# Shaping a minibinder against SsrA-binding protein

We start with an 81-residue minibinder that lays its third helix across the strands and loops of bacterial SsrA-binding protein. Its second helix and nearby loops add further contacts, and several of its acidic side chains meet target lysines. Every structure here is modelled, and every verdict on binding is a prediction from that model, not a measurement.

Here is the target: MKTLISNKRILREYGLAEKYEAGIKLLGLEVKALKEGKGNLKGSIVKIADKKILLIGFNIPPYSRAADKNYQPTRSRILLLNKREIKKLAGFLSQKGYSAFPLRIYLKNNLIKVELGVGRKLKKYEKKREAKERQEEKDLQMCYNSSQLG

And here is the starting design: MEELIEGFNEEEREMARELIEFFRERIEEFRETLENYGDDDEALRDYAEYYVSTRFAYYEISEEAFEALVRILQRLIRALQ

A model of the two together, with the target as the first chain:
Amino acid sequence: MKTLISNKRILREYGLAEKYEAGIKLLGLEVKALKEGKGNLKGSIVKIADKKILLIGFNIPPYSRAADKNYQPTRSRILLLNKREIKKLAGFLSQKGYSAFPLRIYLKNNLIKVELGVGRKLKKYEKKREAKERQEEKDLQMCYNSSQLG
Amino acid sequence: MEELIEGFNEEEREMARELIEFFRERIEEFRETLENYGDDDEALRDYAEYYVSTRFAYYEISEEAFEALVRILQRLIRALQ
């Protein structure tokens, strides 16, 4: 398993409730671009529309200069989950404050997969508390490293 | 199956053989797909397209050959019933 693109910084904005592993329907040139680590998940969102799950705003640049000039790098793409997973995801999204978002793109058994997160947006004080905890962990690690060196 | 590969050149016939091997390596994954989506032709087709596009990303294939490979995979999956 190899991570191709990460978007885990979004967890600074959302408290994660559950994760899913999805397939993603891609054009052949998009698969090439992703396998080379090209692409950007920042700002992308996951929505359910017409019983399909869509990844919106995922930027995959054209693989080569010869790419179709009608190609849209941020075109919406279909995510592939089983029916039980779609039902669970829809249940979360019906709750106030819940959103779905991509966490990473990875290669598993020669297939491209999307790790999806669903969670509630953190309130301002929750973000401050988590940022403080991350800083305290860094400070403790620095203190440990300094004492080890003597 | 022969009607789907009619008109394939040798390279395209090799891709069909590679697709069959790819399917055999992942039979349990495709059984799960069939169990979840066997009564939904559109979803099954979306899954087949996903697998074919991923497996053959580095091949130059015509749109007609791509469609035929997708149909081949769909038939293979349904035969698991």

We compare each variant with the baseline, meaning the best design so far.

## 1. E49L

On the binder's third helix, E49 rests against target K25 and forms a salt bridge with it. We swap it for leucine.

Put simply, E49L is predicted to make this binder stick far less tightly. The model finds no reliable pose, so we cannot read new contacts. Leucine has no charge to offer the lysine, which probably explains the loss. We keep E49.

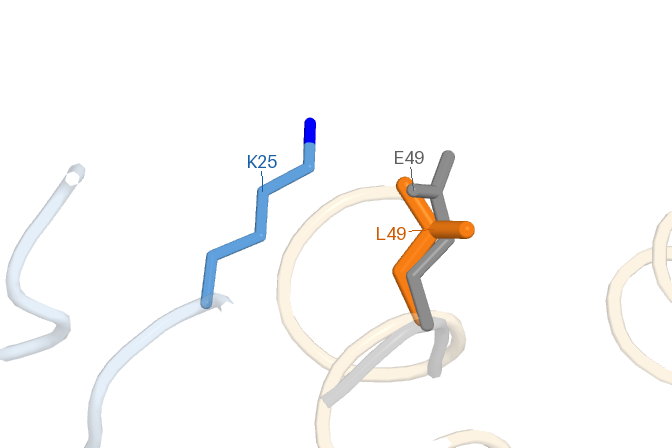
E49L beside target K25, with the old side chain in gray, the new one in orange and the target residue in blue. Here and below, any dashes link polar atoms that lie close in one sampled model; a bond that most other predictions lack is treated as absent in the text.

## 2. S53L

One turn along, binder S53 hydrogen-bonds to the backbone of target L26. What about leucine here?

Incorporating S53L is expected to reduce affinity. The binder's placement becomes uncertain, but a plausible reading is that leucine is too bulky to sit so close to the target backbone. Serine stays.

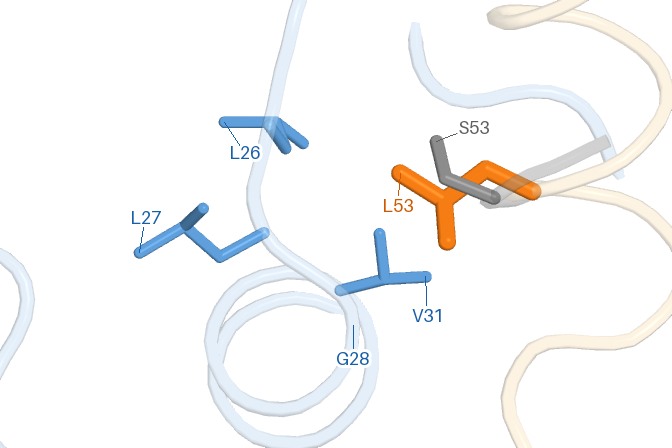
S53L with target L26, L27, G28 and V31.

## 3. Y58W

In the loop after that helix, binder Y58 leans on target K32 and K35. We enlarge it to tryptophan.

Predicted affinity after Y58W is about unchanged. The new ring keeps K32 but loses K35, and binder R26 loses its hydrogen bond to the backbone of target N109. A larger ring seems to buy nothing, so we keep tyrosine.

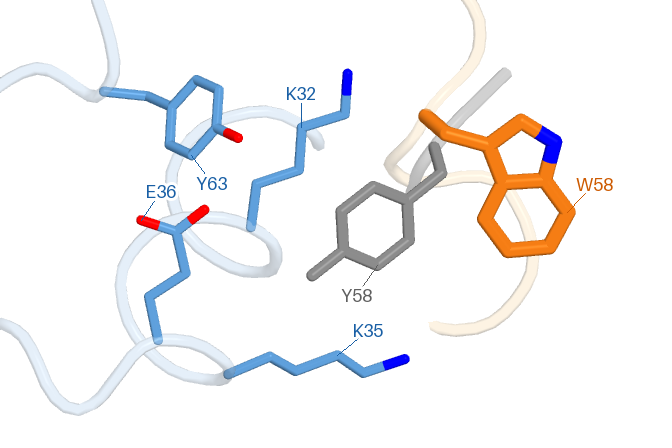
Y58W with target K32, K35, E36 and Y63.

## 4. Y37W

Now to the second helix. Binder Y37 packs against target L81, N82 and K83, hydrogen-bonding to the backbone of the first two. Again we try tryptophan.

With Y37W, the design is predicted to rank far above the baseline. W37 keeps the bond to L81 and lies against N82, K83 and now I86. Next door, binder N36 gains backbone-mediated hydrogen bonds with K83. The indole probably suits this spot because it covers more nonpolar surface while still donating a hydrogen bond. We carry Y37W forward.

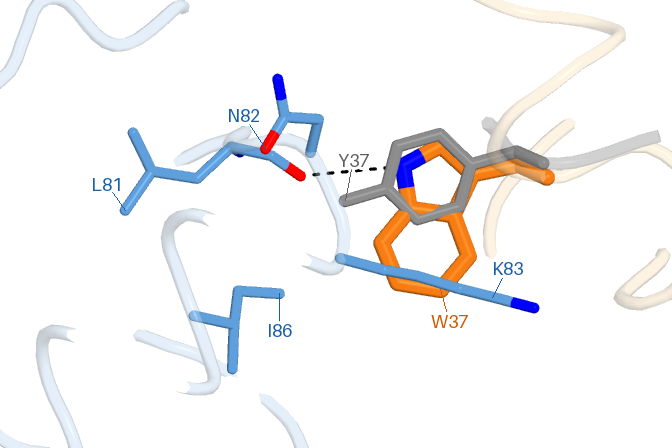
Y37W with target L81, N82, K83 and I86.

## 5. F22Y

Binder F22, also on the second helix, only grazes target L111. Tyrosine adds a hydroxyl to its ring.

F22Y is worth a look, because it improves predicted binding. Y22 itself still only grazes L111, but binder R26 and Y50 gain packing against that leucine. The benefit may therefore be indirect, coming from how nearby side chains settle. Our baseline is now F22Y/Y37W.

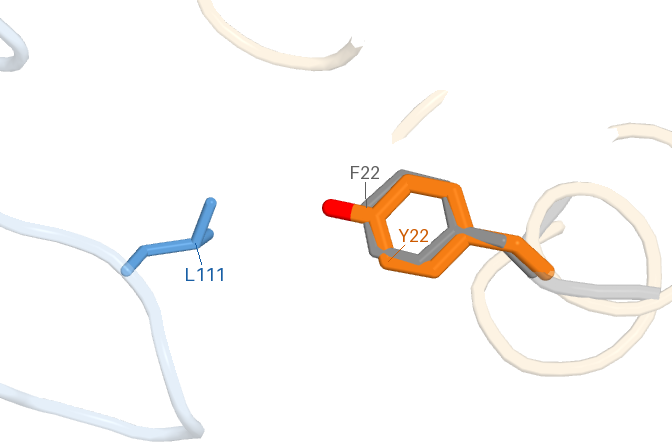
F22Y beside target L111.

## 6. Y47N

Back on the third helix, binder Y47 rests on target L80 and hydrogen-bonds to the backbone of L81. We substitute asparagine.

In plain terms, Y47N leaves the binder with a far weaker predicted grip. N47 still meets L80, but its bond to L81 is gone, as is the one from binder W37. Asparagine is polar, yet presumably too short to reach that backbone. We keep Y47.

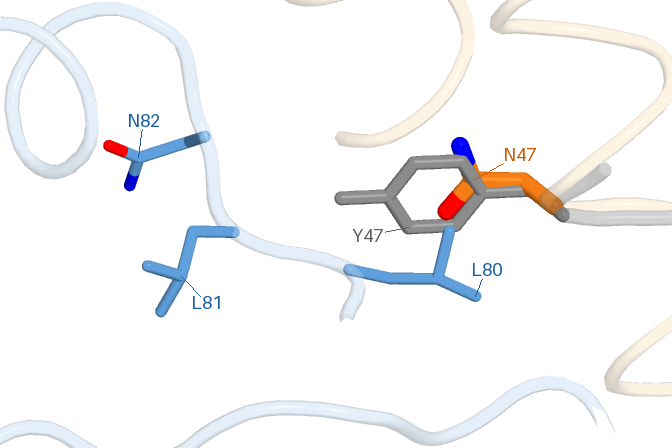
Y47N with target L80, L81 and N82.

## 7. S53A

We return to binder S53 and its bond to the backbone of target L26, this time with alanine.

Incorporating S53A leaves computed affinity about where it was. Alanine gives up the bond and just brushes target L26, G28 and V31. Taken with the leucine result, this suggests that small size matters more here than the hydroxyl. The baseline keeps serine.

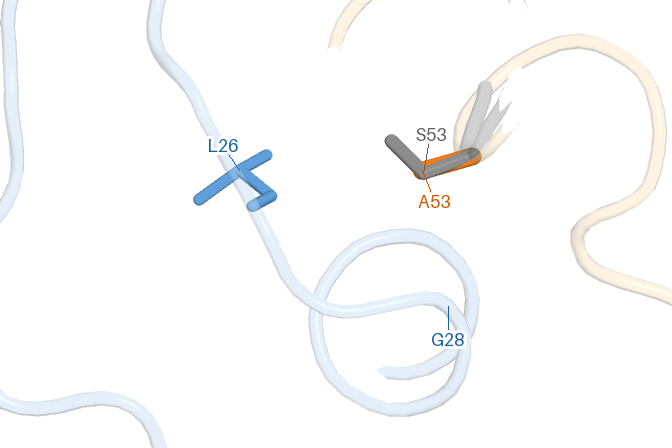
S53A with target L26 and G28.

## 8. Y47F

Binder Y47, remember, contacts target L80 and bonds to the L81 backbone. Phenylalanine removes only its hydroxyl.

Modelled affinity after Y47F is sharply reduced. F47 cannot make the hydrogen bond and hardly reaches L80. Both changes at this position point the same way: the site seems to need a hydroxyl held out at the length of an aromatic ring. Tyrosine stays.

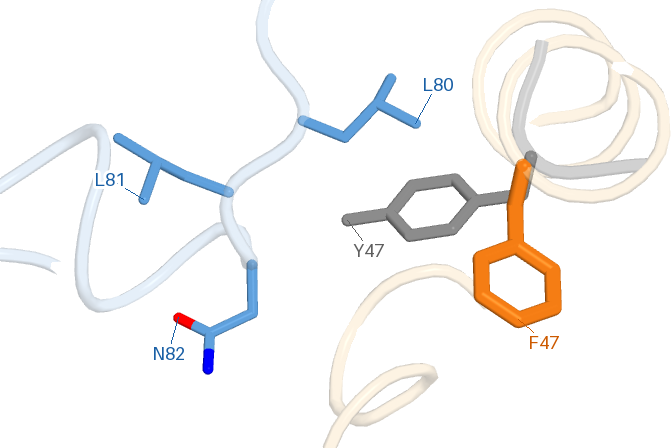
Y47F with target L80, L81 and N82.

## 9. E42D

Early in the third helix, binder E42 forms a salt bridge with target K52. Aspartate offers the same charge on a shorter arm.

With E42D, the binder is expected to rank alongside the baseline. D42 makes no lasting contact with the target, so this particular bridge appears to contribute little. We stay with E42.

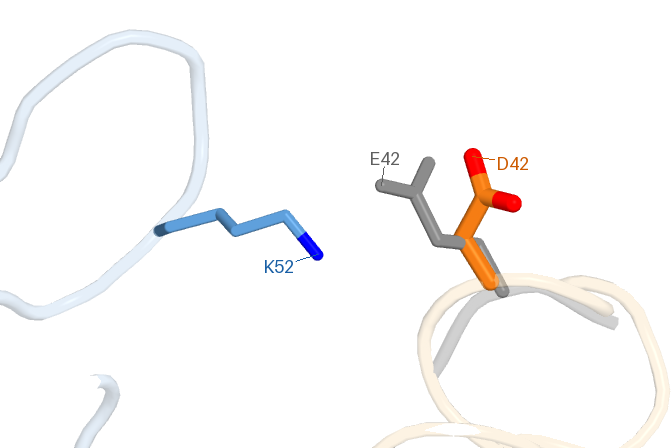
E42D beside target K52.

## 10. A57V

Binder A57, in the loop after the third helix, sits against target V31. Valine adds two methyl groups.

A57V deserves a look, because it impairs predicted binding. V57 loses V31 and merely skims target G28. Binder T54 gains contact with target I112, but binder R26 and Y50 come off L111, and R26 loses its bond to N109. The extra bulk may nudge the interface out of place. We keep alanine.

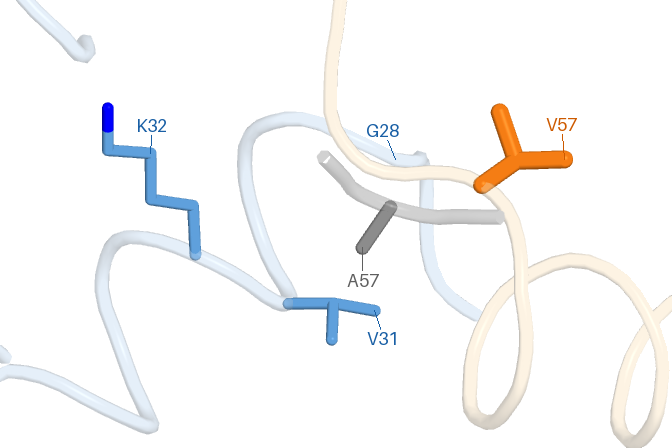
A57V with target G28, V31 and K32.

## 11. D46L

Like E49, binder D46 on the third helix lies against target K25 and pairs with its charge. We try leucine.

Simply put, D46L is predicted to loosen binding greatly. No dependable pose emerges. Since leucine fares badly in place of either acid, K25 likely favors having both negative partners. D46 stays.

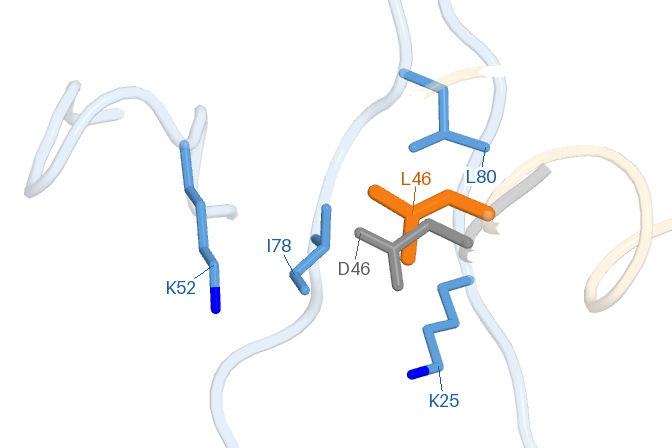
D46L with target K25, K52, I78 and L80.

## 12. Y50N

Midway along the third helix, binder Y50 nestles against target G23, I24, L80 and L111, and hydrogen-bonds to the backbone of I112. We shorten it to asparagine.

Incorporating Y50N is expected to cut affinity severely, and the model cannot place the binder with confidence. Asparagine probably can neither cover this nonpolar patch nor reach the backbone beyond it. We keep Y50.

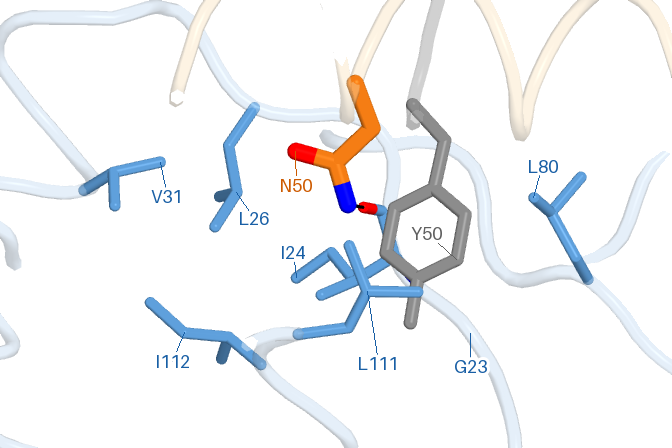
Y50N with target G23, I24, L26, V31, L80, L111 and I112.

## 13. Y58V

We revisit binder Y58, lying on target K32 and K35, and shrink it to valine.

Computed affinity after Y58V is much the same. V58 makes only glancing contact with target G28, and the interface rearranges. Binder T54 gains a backbone hydrogen bond to K35, and binder Y59 settles on G28 and L29. Meanwhile, binder R26 and Y50 leave L111, and A57 leaves V31. Those gains and losses may cancel. The baseline keeps Y58.

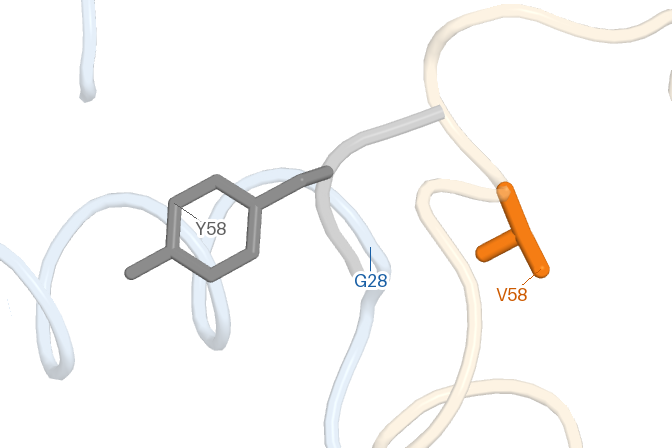
Y58V near target G28, with the old binder laid onto the new pose.

## 14. D39W

In the loop between the second and third helices, binder D39 makes a salt bridge with target K83. We put in tryptophan.

D39W merits attention, because it greatly weakens predicted binding. We have no trustworthy pose to inspect, and the cause could be lost charge, added bulk or both. Aspartate stays.

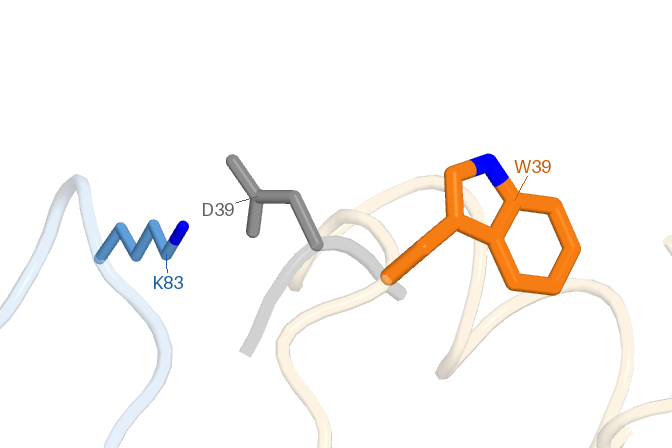
D39W beside target K83.

## 15. W37E

Binder W37 bonds to the backbone of target L81 and covers N82, K83 and I86. Glutamate would put a negative charge near that lysine.

In short, W37E is predicted to make the binder hold on far less tightly, and its position is left unresolved. Unlike tyrosine and tryptophan, charged glutamate offers neither a ring nor a side-chain hydrogen-bond donor, and its charge apparently cannot compensate. We keep W37.

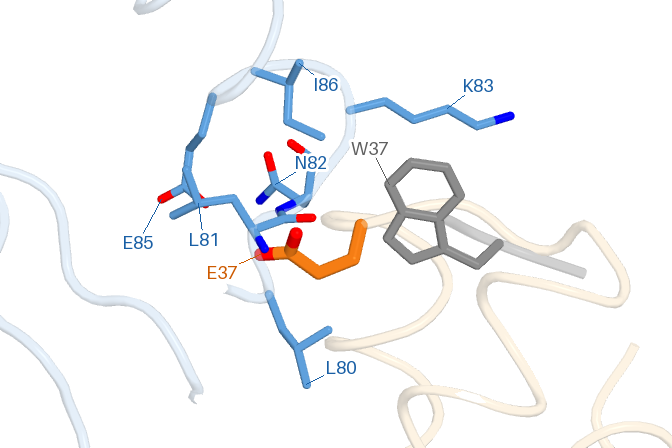
W37E laid onto the earlier design's pose, with target L80, L81, N82, K83, E85 and I86.

## 16. T54N

Toward the end of the third helix, binder T54 touches target L111. We replace it with asparagine.

Incorporating T54N is predicted to boost affinity. N54 keeps L111, adds contact with target V31 and hydrogen-bonds to the backbone of I112. Its amide reaches farther than threonine's hydroxyl, which probably allows the new bond. We carry T54N forward.

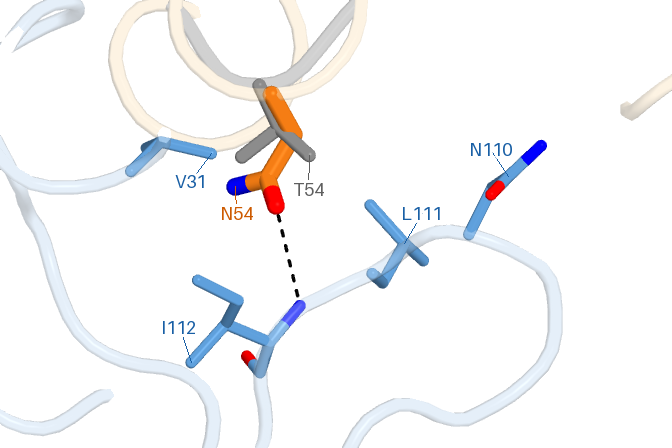
T54N with target V31, N110, L111 and I112.

## What this target wants

Our best design is F22Y/Y37W/T54N, predicted to bind far better than the start, with a confidently modelled interface.

Here is its sequence: MEELIEGFNEEEREMARELIEYFRERIEEFRETLENWGDDDEALRDYAEYYVSNRFAYYEISEEAFEALVRILQRLIRALQ

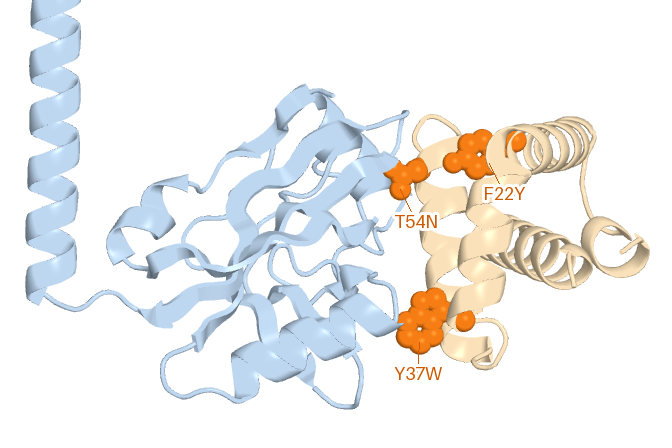
The whole final complex, with the target in pale blue, the binder in pale orange and the F22Y/Y37W/T54N side chains as orange spheres.

The predictions favor binder side chains that both pack against the target and hydrogen-bond to its backbone. W37 and Y47 do this around target L81, and Y50 and N54 around I112. Tyrosine at binder position 22 seems to help indirectly, near target L111.

They also favor acids at binder positions 46 and 49, facing target K25, and at 39, facing K83. Binder positions 53 and 57 do best when small, while 42 tolerates a shorter acid and 58 accepts either tryptophan or valine.

So, for predicted binding, avoid trading those three key acids for hydrophobic residues, crowding positions 53 and 57, or stripping positions 37, 47 and 50 of their hydrogen-bonding aromatic side chains.